# Side-chain swaps in a minibinder against CsbD

The target is general stress protein CsbD from Bacteroidota.

Target sequence: MQSVPRAQNKVNIPFKVVGNWDVQSKTLKEKFSQLTDADLKFETGKEEELLKRVETRLNKKREEVINIIQKGQPKV

Starting binder: SSEEEEEEERATEIALRYWSYVENGTMTTRDAIRRANRATGGRNPETIAQVFAIMAGMDYDEALAIILS

The predicted pose of the binder on its target:
Amino acid sequence: MQSVPRAQNKVNIPFKVVGNWDVQSKTLKEKFSQLTDADLKFETGKEEELLKRVETRLNKKREEVINIIQKGQPKV
Amino acid sequence: SSEEEEEEERATEIALRYWSYVENGTMTTRDAIRRANRATGGRNPETIAQVFAIMAGMDYDEALAIILS
């Protein structure tokens, strides 16, 4: 009957940073002035560390931070 | 390259300037996106889309579609 899975891939897909992070991080600092360069420092493969810093700085849940960052991400 | 980085930074600053017009109520988001793209000579559509997606809370693909339409 319902063979269509819920959007599990959207919920369970590992978070990845794509696109121009220099542009994105500068923009995020403009929108959320409490963010620092250290909060937004990113190296490929260290998405979880980035997320934890932003979660702590903004006092927001992981999914909320992912949503904020993903808005500036090109989709595949 | 340093020149590409400077161009991207300039495009980011232009996009943020047009966003400020949206924030103060003098321009629609759609107009701001299109004008920012024109001001950068159409060279930086992905940069414009990234800035507006973050600032306006819209999806990147939506912002890019406004430029490409």

All structures and binding outcomes here are predictions, with no experimental measurements behind them.

## E13R, E23Q, T47L, V51A

The binder carrying E13R, E23Q, T47L and V51A is predicted to bind far more weakly than the start, which remains the working design. Originally, binder E13 forms a salt bridge with target K26, while T47 and V51 rest against target V23 and T27. The variant has no reliable placement. Arginine may repel the lysine, and alanine may leave a gap.

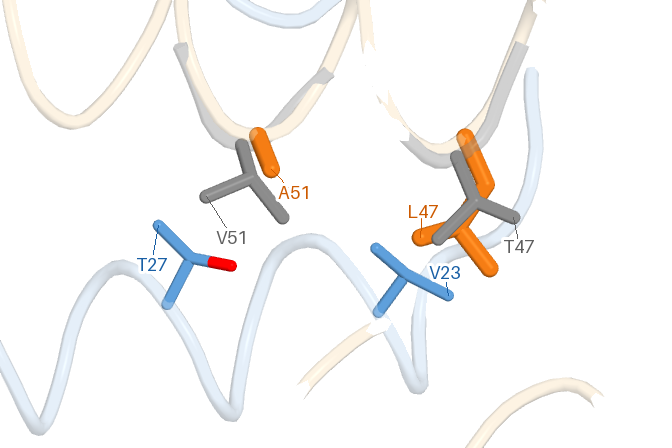
V51A and T47L, overlaid on the earlier pose near target V23 and T27, with old side chains gray, new ones orange and target residues blue. Throughout, dashed lines are the polar contacts of just the one model drawn; a bond that most other predictions lack is treated as absent in the text.

## T12V, I54H

With T12V and I54H, predicted affinity worsens sharply. Binder T12 ordinarily meets target K26, and I54, on helix 3, nestles among target Q24, T27, L28 and G72. No convincing complex emerges, perhaps because polar histidine fits poorly in isoleucine's place.

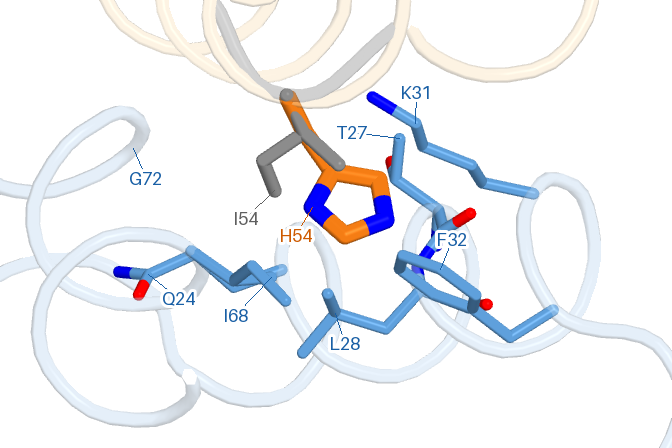
I54H, overlaid on the earlier pose near target Q24, T27, L28 and G72.

## E13Y, Q50T, A53Q, D61I

Together, E13Y, Q50T, A53Q and D61I are modelled as strongly affinity-reducing. The pose is uncertain. Tyrosine cannot keep the salt bridge to target K26, and threonine may be too short for binder Q50's hydrogen bonds to target N20 and Q24.

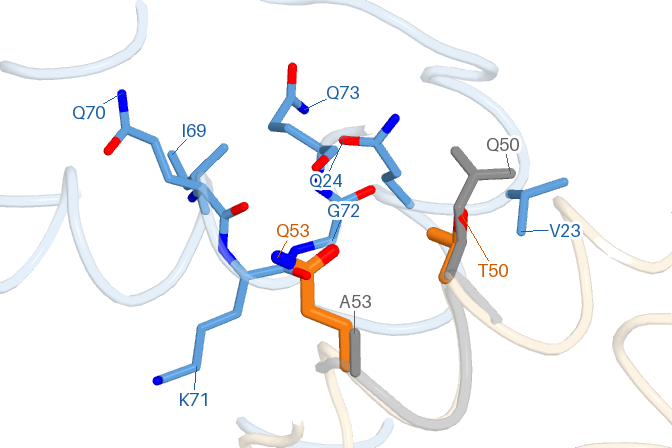
Q50T and A53Q, overlaid on the earlier pose near target Q24, K71 and G72.

## T12G, L16F, Q50L, I54L

Making T12G, L16F, Q50L and I54L greatly lowers computed affinity. The replaced residues touch target K26, E30, Q24 and T27, among others, but the new contacts are unresolved. Glycine may destabilize binder helix 1, and leucine may not reproduce I54's shape.

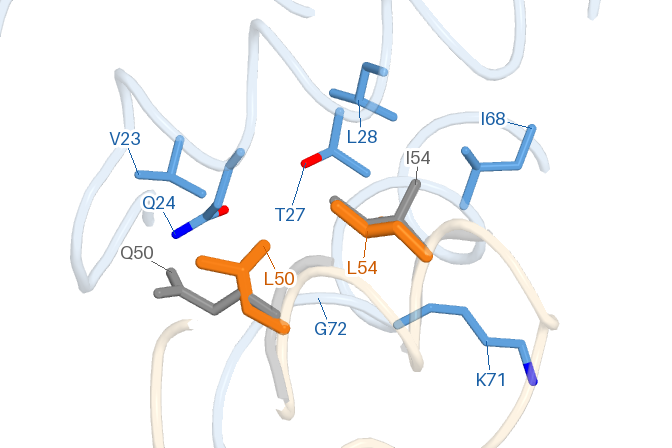
I54L and Q50L near target Q24, T27 and L28.

## M55W, D61W

Adding M55W and D61W is expected to make binding much weaker. Binder M55 lies against target T27, E30 and K31, and D61 against target K75. The variant cannot be placed with confidence; rigid tryptophan rings may be too bulky here.

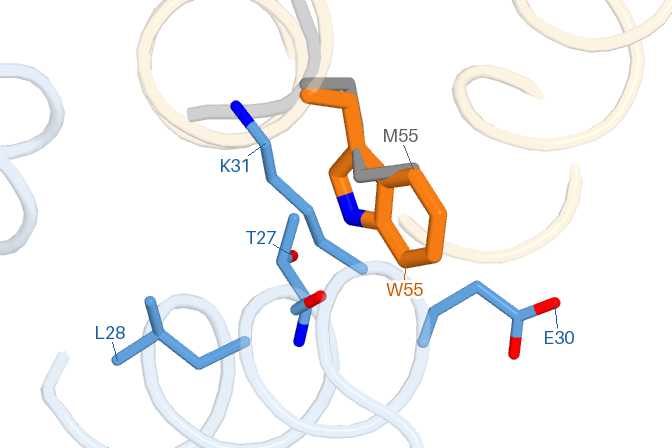
M55W, overlaid on the earlier pose near target T27, E30 and K31.

## E13D, Q50M

In the presence of E13D and Q50M, predicted binding is enhanced, and this becomes the working design. The shorter D13 keeps the salt bridge to target K26. Binder M50 trades glutamine's hydrogen bonds for packing against target G19, N20 and V23. A flexible, nonpolar chain plausibly suits that surface, although neither swap is tested alone.

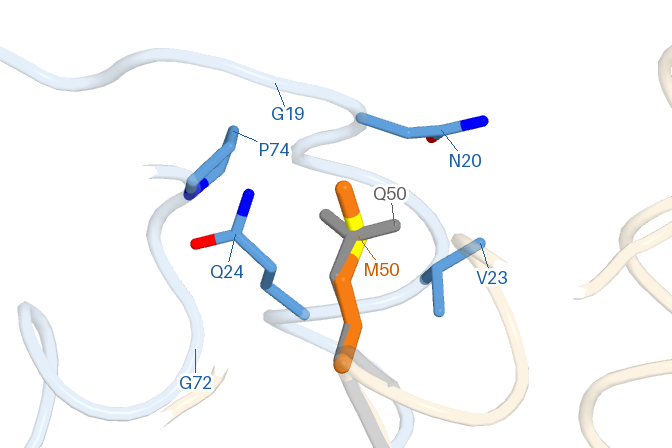
Q50M near target G19, N20, V23 and Q24.

## T47S, M50F, V51I, Y60K

The binder carrying T47S, M50F, V51I and Y60K falls far below the working design in predicted binding. Three swaps reshape the helix 3 surface facing target V23 and T27, and the fourth removes a ring from target Q73 and P74. Without a dependable pose, the cause stays open.

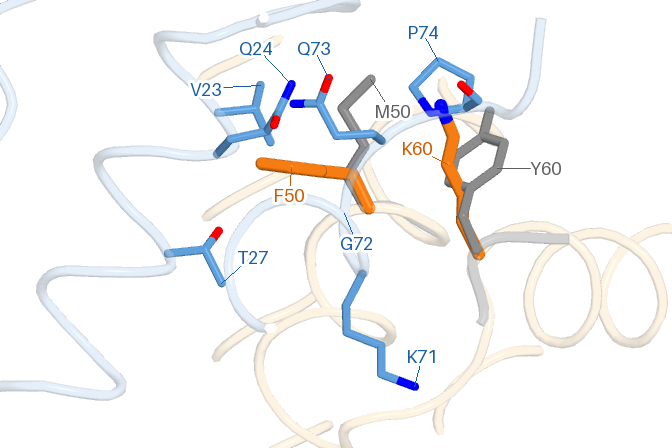
M50F and Y60K, overlaid on the earlier pose near target V23, Q73 and P74.

## E8K, A53V, I54V, D61N

With E8K, A53V, I54V and D61N, computed affinity drops steeply. Binder V53 gains packing against target K71 and G72, but the smaller V54 no longer reaches target Q24 or G72. That loss may matter, as may removing acidic residues opposite a lysine-rich target.

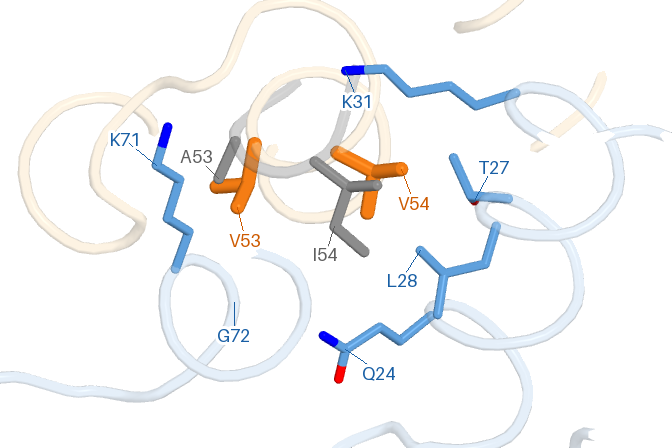
I54V and A53V near target Q24, T27, K71 and G72.

## D13R, M50N

The D13R and M50N pair is predicted to be strongly affinity-reducing. The salt bridge to target K26 disappears, as does binder T12's contact with that lysine. Binder N50 touches target V23 and Q24 but leaves G19 and N20. Charge reversal is a likely contributor.

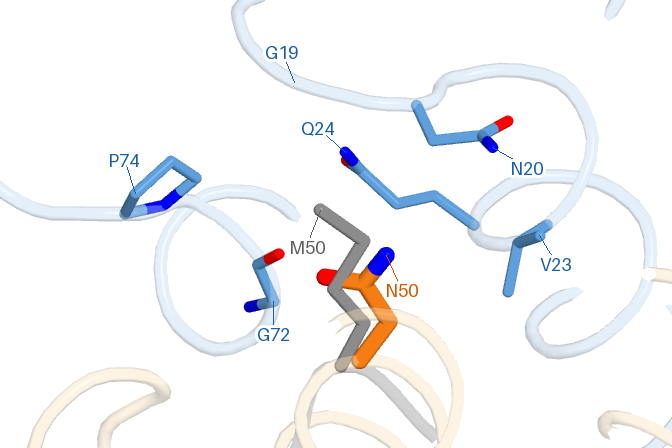
M50N near target G19, N20, V23 and Q24.

## M50Q, V51L

Making M50Q and V51L greatly lowers modelled affinity. Binder Q50 keeps target V23 and hydrogen-bonds to the G72 backbone, but gives up G19 and N20. Binder L51 still meets target T27. These contacts do not explain so large a loss.

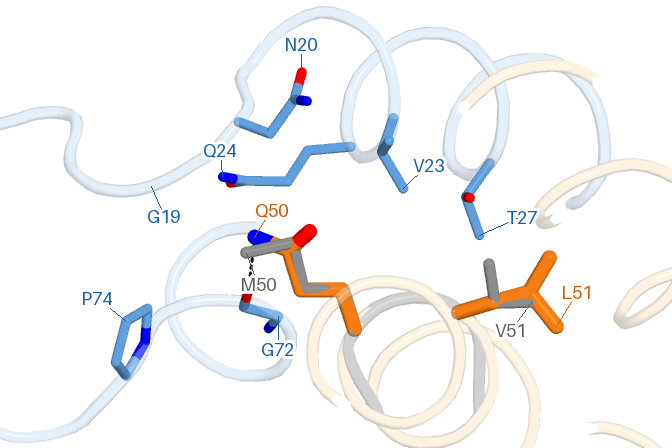
M50Q and V51L near target V23, T27 and G72.

## V51E, D61E

Adding V51E and D61E is expected to weaken binding severely. No trustworthy pose results. D61E preserves the charge near target K75, so the likelier culprit is V51E, which may bury a carboxylate against target T27.

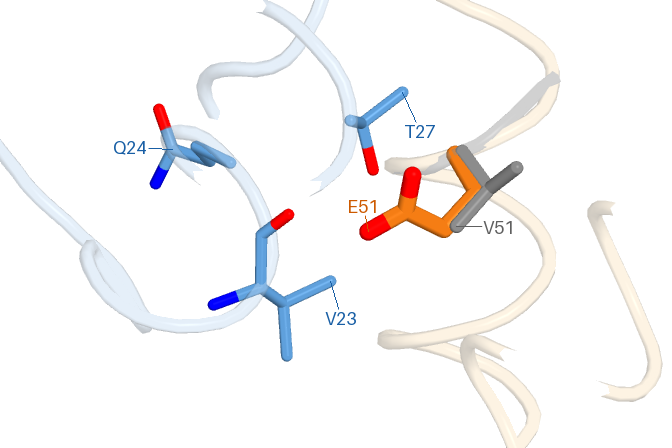
V51E, overlaid on the earlier pose near target V23, Q24 and T27.

## I54K, G57E

In the presence of I54K and G57E, predicted binding is greatly diminished. Binder G57, in a loop, only grazes target K31 and K71, whereas I54 is closely surrounded. The new arrangement is uncertain, but lysine probably tolerates the nonpolar site beside target L28 poorly.

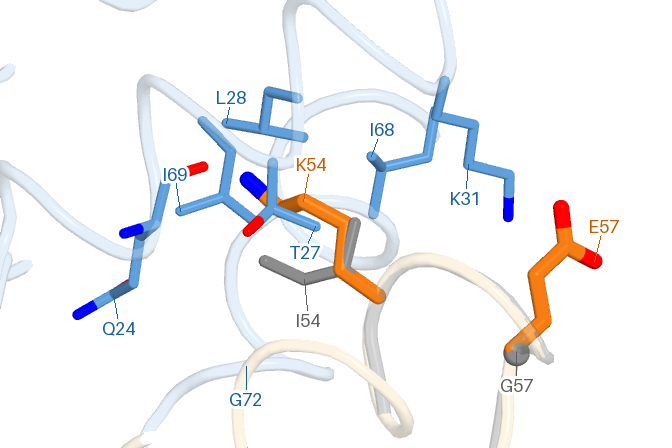
I54K and G57E, overlaid on the earlier pose near target T27, L28 and K31.

## D13T, M50F

The binder carrying D13T and M50F is predicted to underperform the working design by a wide margin. The salt bridge to target K26 becomes a hydrogen bond. Binder F50 shifts onto target Q24, T27 and G72, while I54 loses its contact with target Q24 and its backbone hydrogen bond to K31. The ring may crowd its neighbours.

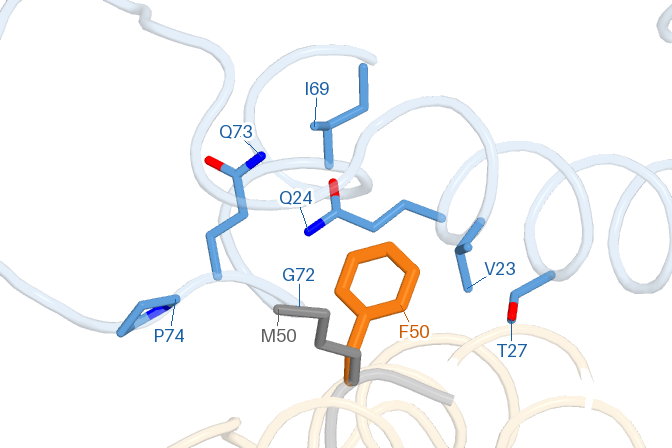
M50F near target Q24, T27 and G72.

## E8A, T47V, M50Q, G57D

With E8A, T47V, M50Q and G57D, predicted affinity is roughly maintained, and the working design stays. Binder A8 and V47 keep their predecessors' contacts, Q50 retains only target V23, and D57 gains a salt bridge to target K71. A gain and a loss may cancel.

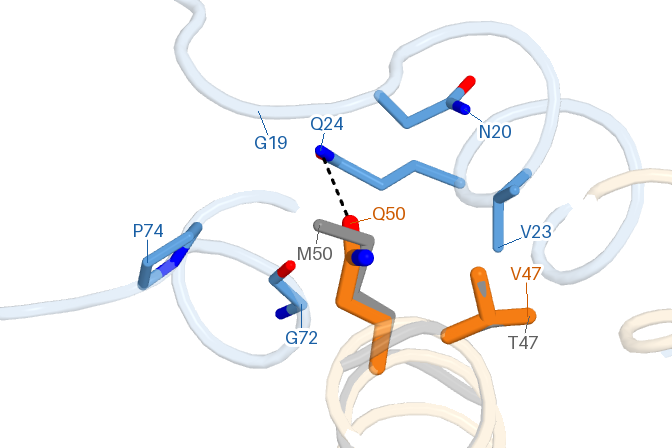
M50Q and T47V near target G19, N20 and V23.

## A53G, G57D

The A53G and G57D pair is modelled as affinity-enhancing, and both swaps join the working design. Binder D57 again pairs with target K71, now with M50 retained and also reaching target Q24. Binder G53, like alanine, only brushes the target, so the salt bridge is the more plausible source.

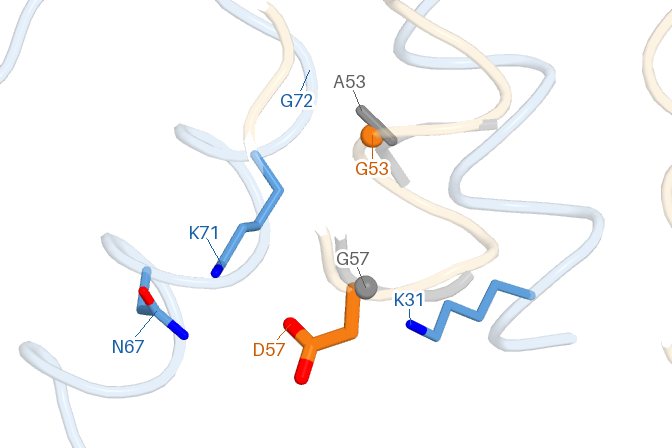
G57D and A53G near target K31, K71 and G72.

## L16V, G53D, D59E, Y60H

Making L16V, G53D, D59E and Y60H leaves computed affinity about unchanged, and none is kept. Binder V16 still meets target E30, while D53 and E59 make little or no contact. Binder H60 exchanges tyrosine's contacts along target K71 to P74 for K75, suggesting that this edge tolerates rearrangement.

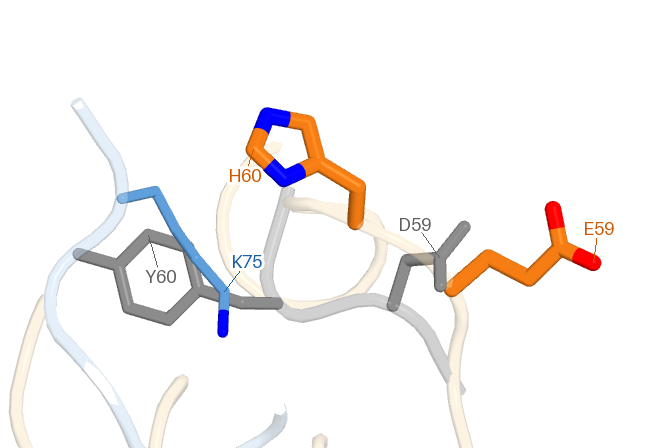
Y60H and D59E near target K75, with the old binder overlaid on the new pose.

## S20R, T28S, Y60Q, D61E

Adding S20R, T28S, Y60Q and D61E is expected to make binding tighter, and all four are kept. Binder R20 reaches target E30 with a salt bridge where serine had no steady contact, and the longer E61 forms another with target K75. Binder Q60 replaces ring packing with hydrogen bonds to the target backbone at K71 and Q73, while binder S28 stays off the interface. The new charge pairs probably help, though no swap is isolated.

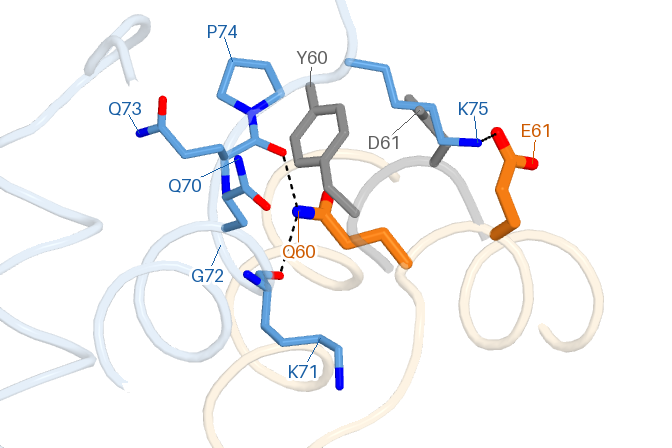
Y60Q and D61E near target K71, Q73 and K75.

## What the predictions favor

The best design carries E13D, S20R, T28S, Q50M, A53G, G57D, Y60Q and D61E. It is predicted to bind far better than the start, with a confidently modelled interface.

Final binder: SSEEEEEEERATDIALRYWRYVENGTMSTRDAIRRANRATGGRNPETIAMVFGIMADMDQEEALAIILS

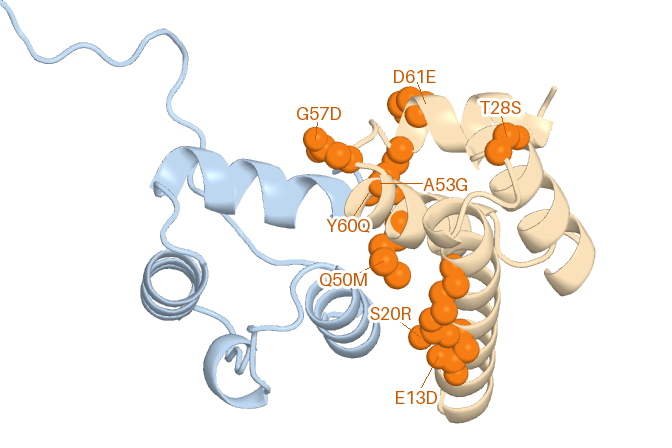
The final complex, with the target pale blue, the binder pale orange and side chains that differ from the start as orange spheres.

The predictions favor a nonpolar centre on binder helix 3. Flexible M50 covers target V23, Q24, T27 and G72, while V51, I54 and M55 fit around target T27, L28 and K31. Every design altering those last three binder positions fares much worse, even with conservative swaps, although other changes always accompany them.

Around this centre, they favor complementary charges: acidic binder residues at 9 and 13 for target K26, at 57 for target K71 and at 61 for target K75, with arginine at 20 for target E30. Binder position 60 can be polar and hydrogen-bond to the target's backbone.

They argue against aromatic rings at binder positions 50 and 55, charges or altered shapes at 51 and 54, and losing the negative charge at 13.